Side-chain swaps in a minibinder against UPF0102 protein MCA0184

A methionine on a helix of the target, UPF0102 protein MCA0184 from Pseudomonadota, marked the site in question, between a largely nonpolar helical face and a loop leading into a strand. The binder was a helical miniprotein of 63 residues. All structures and effects described here came from computer models, and none was checked at the bench.

Target sequence: MAVSGSHRPLTGPQAESWTAEYLTARGLRLIERNYRCRLGEIDLVMAEGATLVFVEVRYRSGKRYGGALASVDRHKCRRLLATAQHYMVEHRVTGAVRLDVVAVSPGAAGPQAEWIRNAIEAQ

Starting binder: MSKKKKEVVEYLEKYPDETLEEAKKQIGDNEEPLMSLMTAWGLKNKAKSEGISLEEAVKRYEQ

Here is the predicted structure of the unmutated complex.
């Protein structure tokens, strides 16, 4: 019988769920999944203390140096920012905000993550 | 605080009733200014609710 699921790739929704658990274990609190408006969508909305954290989840079969940040093209970046702005107005957000990228990839012991905090302003 | 963030804070302090959409028009669509604007806007709302200045809220955030 084949070895179970540790080598099977995640679906997009499974990668998002895994990332939510990964970040929750590291002190973030999940607020909302799959926020959508006409301008775009955000995979996860989370909080780290008083800072609201918008998370883009990327699932890649391989990881390259700078890959998580380099793979978020300018068009996608503009959509993410527009969507985050819409969220802030709609929900009357107070406090600082940031946008993180989590690149999820398969590993021998299951999924693993590269977490780029503040991926837009870190440039 | 970056130069762009300082400019955004000064703008928001000068125009305390400015909406986020109107501030965006003044600052532009570049990704770096937009993130600074969004953070400063959130801190402006926090400052108002806490009865402190935006400058104080930014200083607390950057600690």
């Amino acid at each position: 019988m084949a070895v179970s699921g540790s080598h099977r790739p995640l679906t997009g929704p499974q990668a998002e769920s895994w990332t939510a658990e990964y970040l929750t274990a590291r002190g973030l609190r999940l607020i909302e999944r799959n926020y959508r408006c006409r301008l775009g969508e955000i995979d996860l909305v989370m909080a780290e203390g008083a800072t609201l954290v918008f998370v883009e989840v990327r699932y890649r079969s391989g990881k390259r140096y700078g890959g998580a940040l380099a793979s978020v093209d300018r068009h996608k970046c503009r959509r993410l920012l527009a969507t985050a702005q819409h969220y802030m107005v709609e929900h009357r957000v107070t406090g600082a905000v940031r946008l993180d990228v989590v690149a999820v990839s398969p590993g021998a012991a299951g999924p693993q993550a590269e977490w780029i905090r503040n991926a837009i302003e870190a440039q | 605080m970056s130069k762009k963030k300082k400019e955004v804070v000064e703008y928001l302090e000068k125009y305390p009733d400015e909406t986020l959409e109107e501030a965006k028009k003044q600052i532009g669509d570049n990704e770096e200014p937009l993130m600074s604007l969004m953070t400063a806007w959130g801190l402006k709302n926090k400052a108002k609710s806490e009865g402190i200045s935006l400058e104080e809220a930014v200083k607390r955030y950057e600690q």

Each variant was compared with the parent, meaning the best design up to that point. All swaps were in the binder.

The first variant, p.Tyr61Pro, replaced a helix 4 tyrosine that rested on target Ala96. The predicted outcome was a much less stable complex. No reliable binding mode emerged, possibly because proline both removed the ring and disrupted the helix's backbone hydrogen bonding.

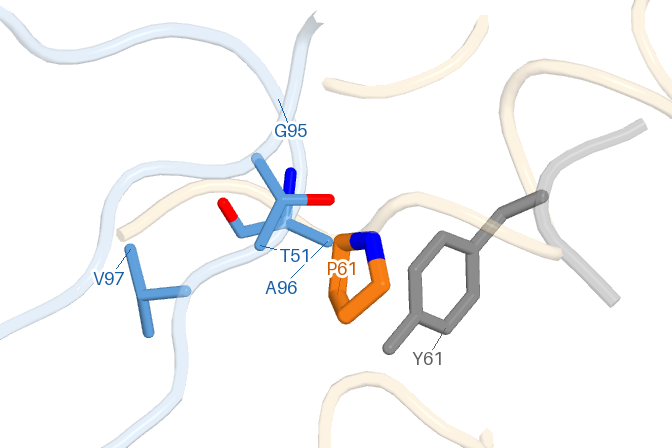
Here p.Tyr61Pro is laid onto the parent's pose, with the old side chain gray, the new one orange, and target residues, including Gly95 and Ala96, blue. Throughout, dashed lines are the polar contacts of just the one model drawn; the text counts only contacts that most of the models share.

In helix 3, p.Met38Val changed a residue nestled among target Ala84, Gln85, Met88 and Val97. After this swap, the binder was expected to bind far more loosely. It could not be placed with confidence, and short, branched valine probably lacked the reach to span the target's helix and strand.

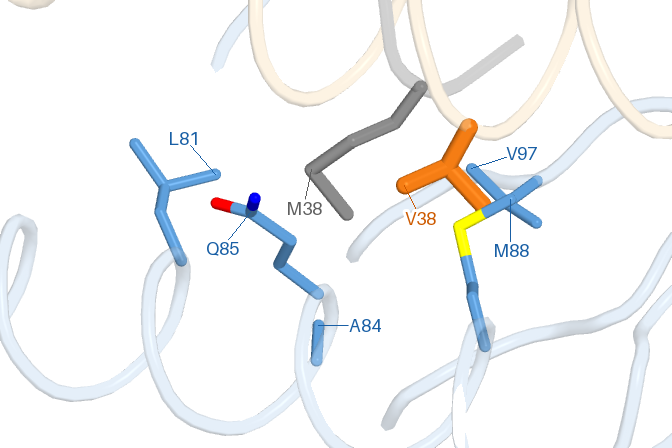
The p.Met38Val swap is overlaid near target Ala84, Gln85, Met88 and Val97.

One turn along, p.Gly42Asn added a side chain where the binder's backbone hydrogen-bonded to that of target Gly95. Modelled affinity was far below the parent's. The pose was uncertain, but backbones this close plausibly left room only for glycine.

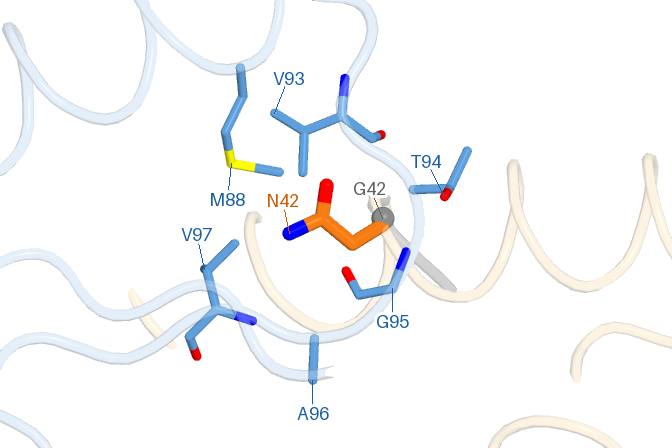
The p.Gly42Asn swap is overlaid beside target Met88, Gly95 and Ala96.

Next, p.Lys46Tyr came with p.Tyr61Leu. The helix 3 lysine had grazed target Thr94 and Gly95, while the tyrosine lay against target Ala96. The pair yielded a much looser predicted binder, with no dependable pose. Losing the ring at position 61 may have mattered, as with proline, but neither swap was tested alone.

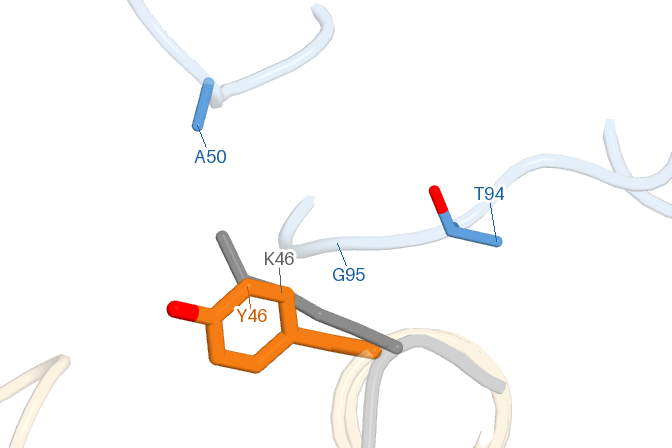
The p.Lys46Tyr swap is superimposed near target Thr94 and Gly95.

In helix 2, p.Lys24Asn shortened a residue that hydrogen-bonded to target Gln85. The computed result was a less stable complex. There were no trustworthy contacts to explain it, though asparagine's poor fit to helices may have contributed.

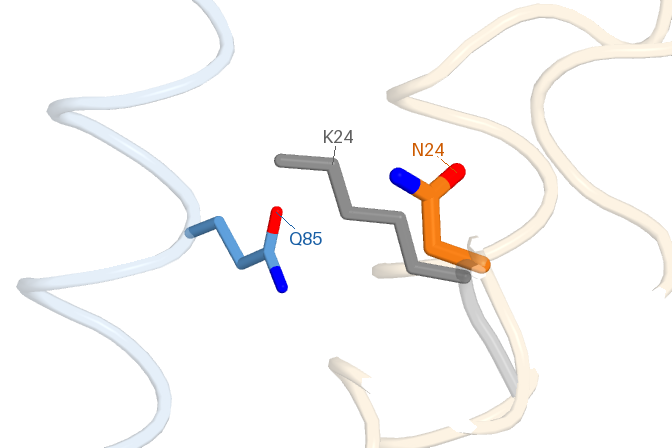
The p.Lys24Asn swap is overlaid beside target Gln85.

Another variant combined p.Lys24Asp, at that same partner of target Gln85, with p.Glu31Lys, where the helix 3 glutamate leaned on target Cys77 and Leu81. Afterwards the binder was predicted to hold more loosely, and its placement was unresolved. Aspartate might have weakened helix 2, or the new lysine might have been repelled by target Arg74 and Arg78.

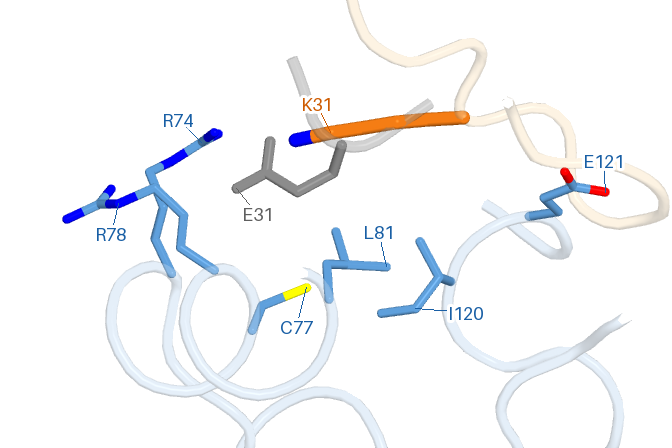
The p.Glu31Lys swap is superimposed among target Arg74, Cys77, Arg78 and Leu81.

The pair p.Leu34Trp and p.Asn45Ser altered two parts of helix 3. The leucine had touched target Leu81, and the asparagine had met target Thr94 while hydrogen-bonding to the backbone of target Val93. Predicted affinity fell far below the parent's, without a settled pose. Tryptophan could have been too bulky, serine too short to reach the loop, or both.

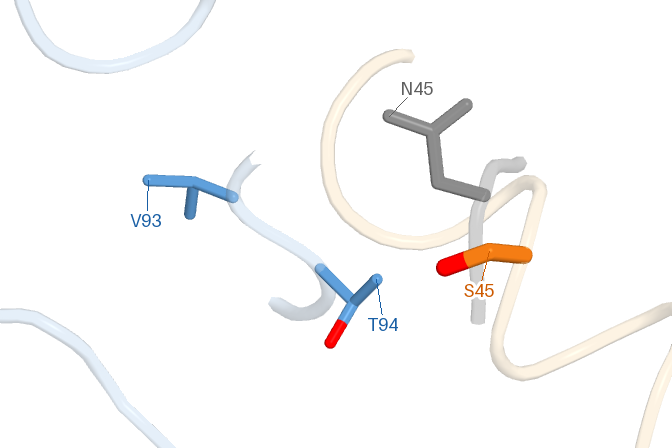
The p.Asn45Ser swap is overlaid next to target Val93 and Thr94.

Then came p.Leu43Lys with p.Lys46Leu, replacing a helix 3 leucine that lay on target Gly95 and the lysine that skimmed target Thr94 and Gly95. Together they gave a looser binder in the model. No clear arrangement emerged. A charge at a snug nonpolar contact could have been costly, though this variant alone could not separate the swaps.

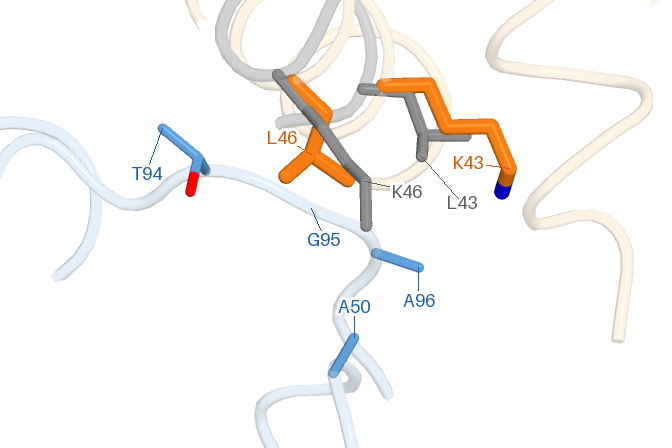
Both p.Leu43Lys and p.Lys46Leu are overlaid near target Thr94, Gly95 and Ala96.

Earlier in helix 3, p.Met35Asp was paired with p.Ser36Trp. The methionine had contacted target Leu81, Val97, Arg98, Ile120 and Glu121, and the serine had shared a backbone hydrogen bond with that glutamate. The predicted outcome was a strongly destabilized complex, with no credible pose. A short, charged aspartate seemed ill suited to that partly greasy patch, although tryptophan's bulk may also have interfered.

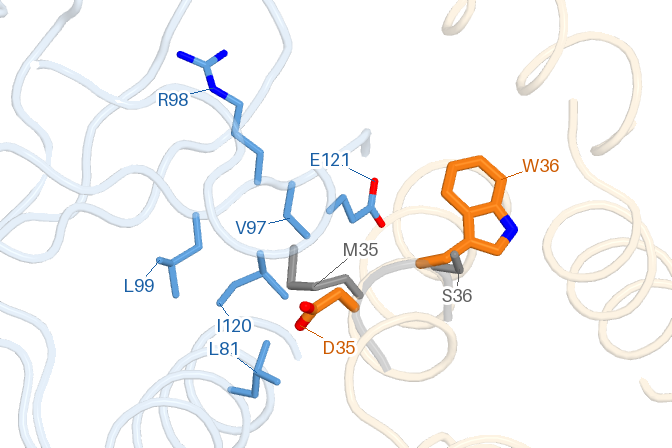
Both p.Met35Asp and p.Ser36Trp are superimposed by target Leu81, Val97, Ile120 and Glu121.

The swaps p.Pro33Thr and p.Ser49Arg changed two helix 3 residues that had no lasting contact with the target. With both in place, the binder was expected to bind far more tightly, and it became the parent. Binder Arg49 now lay against target Thr94, Thr33 still made no consistent contact, and binder Glu31 gained a salt bridge to target Arg78. Arginine's reach may have extended the interface, and removing proline may have steadied the helix, but the credit could not be divided.

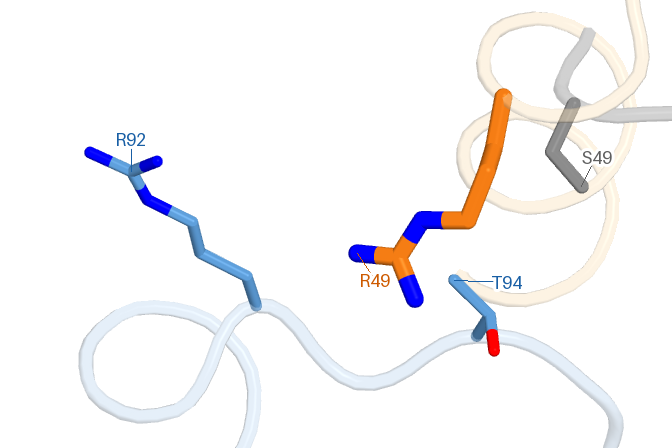
The p.Ser49Arg swap is shown with target Arg92 and Thr94.

On this parent, p.Lys46Leu was tried alone, replacing the lysine that brushed target Thr94 and Gly95. Computed affinity was higher, and the swap was carried forward. The leucine settled against target Thr94, presumably offering its methyl group a better nonpolar partner. That cast suspicion on p.Leu43Lys in the earlier pair, although the parents differed.

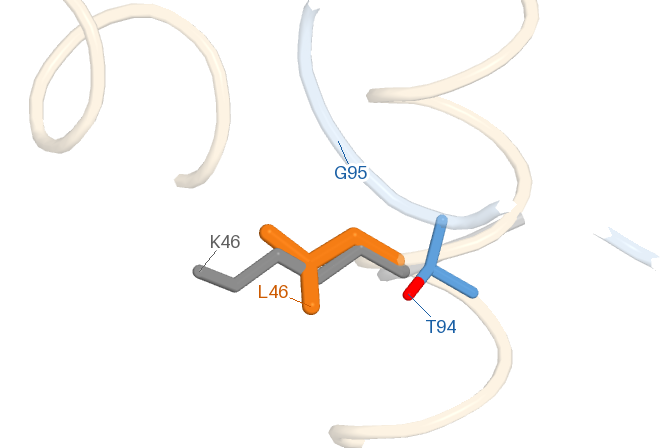
The p.Lys46Leu swap is shown beside target Thr94 and Gly95.

With p.Arg49Tyr, an aromatic ring replaced the arginine, which by then both touched and hydrogen-bonded to target Thr94. This yielded a far looser predicted binder that could not be positioned reliably. A rigid ring probably could not mimic arginine's flexible reach and polar tip.

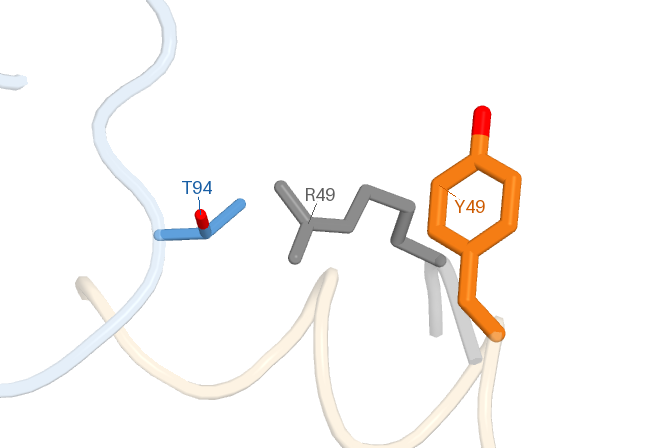
The p.Arg49Tyr swap is overlaid next to target Thr94.

The p.Met38Tyr variant enlarged the residue that, in this parent, sat among target Leu81, Ala84, Gln85, Met88 and Val97. The modelled outcome was a much less stable complex. Its geometry was uncertain, but a stiff ring with a hydroxyl likely fitted poorly where methionine could bend into place.

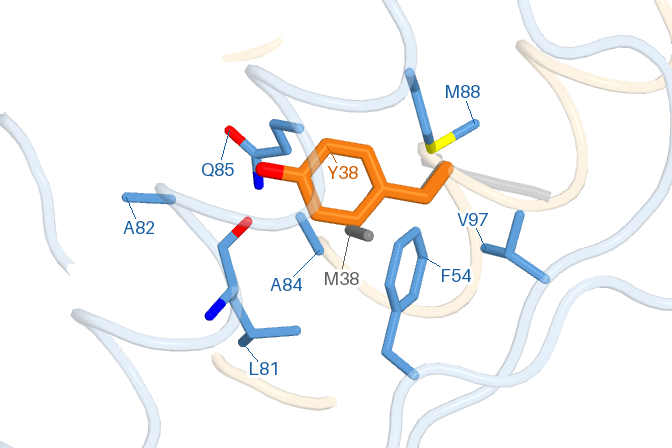
The p.Met38Tyr swap is superimposed among target Leu81, Ala84, Met88 and Val97.

At the same position, p.Met38Ile offered those target residues a nonpolar side chain of about methionine's size. After the swap, the binder was predicted to bind much more loosely, again without a convincing pose. Taken with valine and tyrosine, this suggested that the hollow needed a long, unbranched shape as well as hydrophobicity.

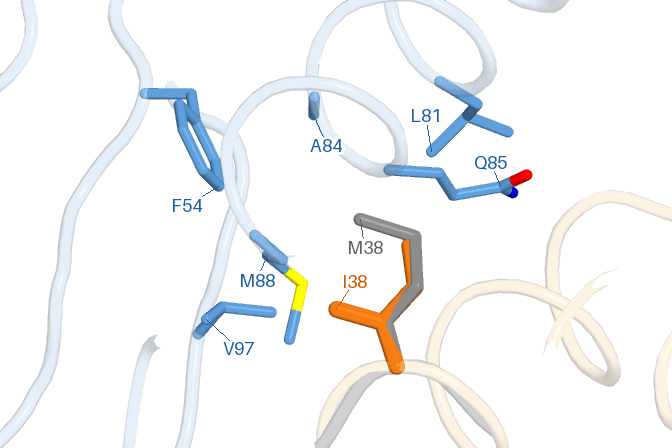
The p.Met38Ile swap is overlaid among target Leu81, Ala84, Met88 and Val97.

Next, p.Gly42Gln put a flexible polar side chain at the backbone hydrogen bond with target Gly95. Expected affinity was far lower than the parent's, and no firm placement was found. Like asparagine, glutamine probably held the two backbones apart.

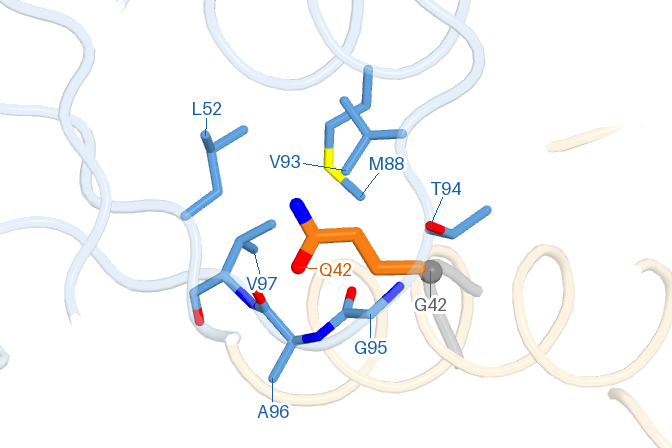
The p.Gly42Gln swap is superimposed near target Met88, Val93 and Gly95.

Back in helix 2, p.Lys24Val replaced the lysine that hydrogen-bonded to target Gln85. It yielded a tighter predicted binder, which became the parent. The valine only grazed target Gln85, and binder Arg49 lost its packing against target Thr94 while keeping the hydrogen bond, so the contacts did not explain the gain. The lysine's bond was apparently dispensable, and this spot may have suited a nonpolar residue better than asparagine or aspartate, both tried on an earlier parent.

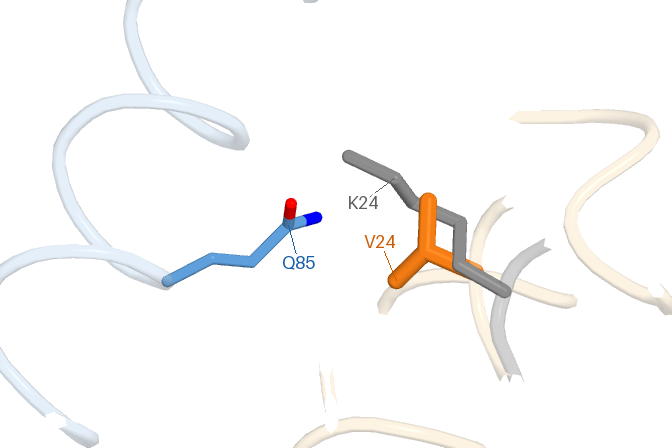
The p.Lys24Val swap is shown beside target Gln85.

The swap p.Glu31Tyr came with p.Gly42His. In this parent, the glutamate formed a salt bridge with target Arg74 and rested on target Cys77 and Leu81, while the glycine kept its backbone bond to target Gly95. The computed outcome was a greatly destabilized complex with no reliable pose. Crowding by histidine would have matched the other swaps at position 42, but losing the salt bridge may have contributed too.

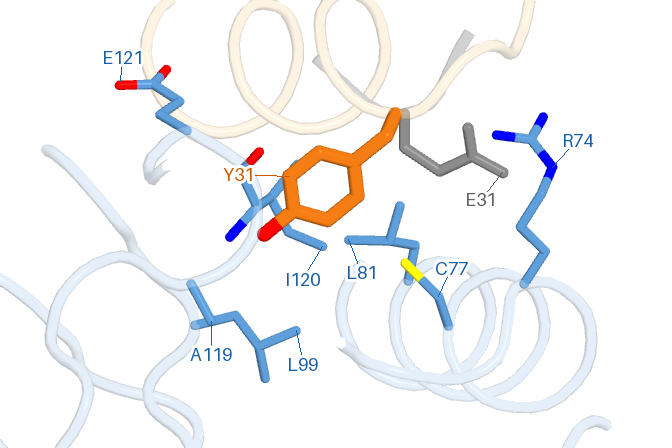
The p.Glu31Tyr swap is overlaid near target Arg74, Cys77 and Leu81.

The best design overall carried p.Lys24Val, p.Pro33Thr, p.Lys46Leu and p.Ser49Arg. It was predicted to bind far better than the starting binder, and its interface was modelled with confidence.

Final binder: MSKKKKEVVEYLEKYPDETLEEAVKQIGDNEETLMSLMTAWGLKNLAKREGISLEEAVKRYEQ

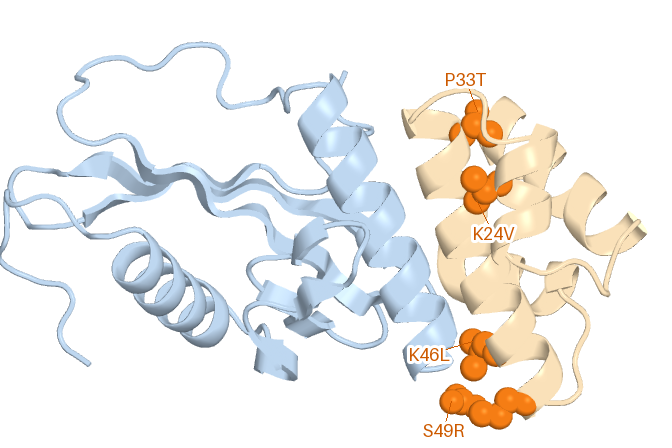
The whole final complex is shown with the target pale blue, the binder pale orange, and side chains that differ from the start as orange spheres.

The predictions favored a binder whose helix 3 carried most of the interface. At its center they preferred flexible, unbranched Met38 against target Leu81, Ala84, Gln85, Met88 and Val97, and Gly42 for a close backbone approach to target Gly95. Toward one end, the best design kept acidic Glu31 near the target's arginines and nonpolar Leu34 and Met35 on target Leu81, although these three were changed only in pairs. Toward the other, nonpolar Leu46 and long, hydrogen-bonding Arg49 were favored at target Thr94, alongside the retained Leu43 and Asn45.

Outside that helix, the predictions favored valine at binder position 24 and keeping aromatic Tyr61 on target Ala96. Binder Leu20, against target Gln85 and Val89, and binder Thr39, bonded to the backbone of target Val97, also lined the interface but were never varied. The models argued against branched or aromatic residues at binder position 38, added side chains at 42, tyrosine at 49, asparagine at 24 and proline at 61. Less certainly, they also disfavored a charge at 35 or 43 and losing the acid at 31.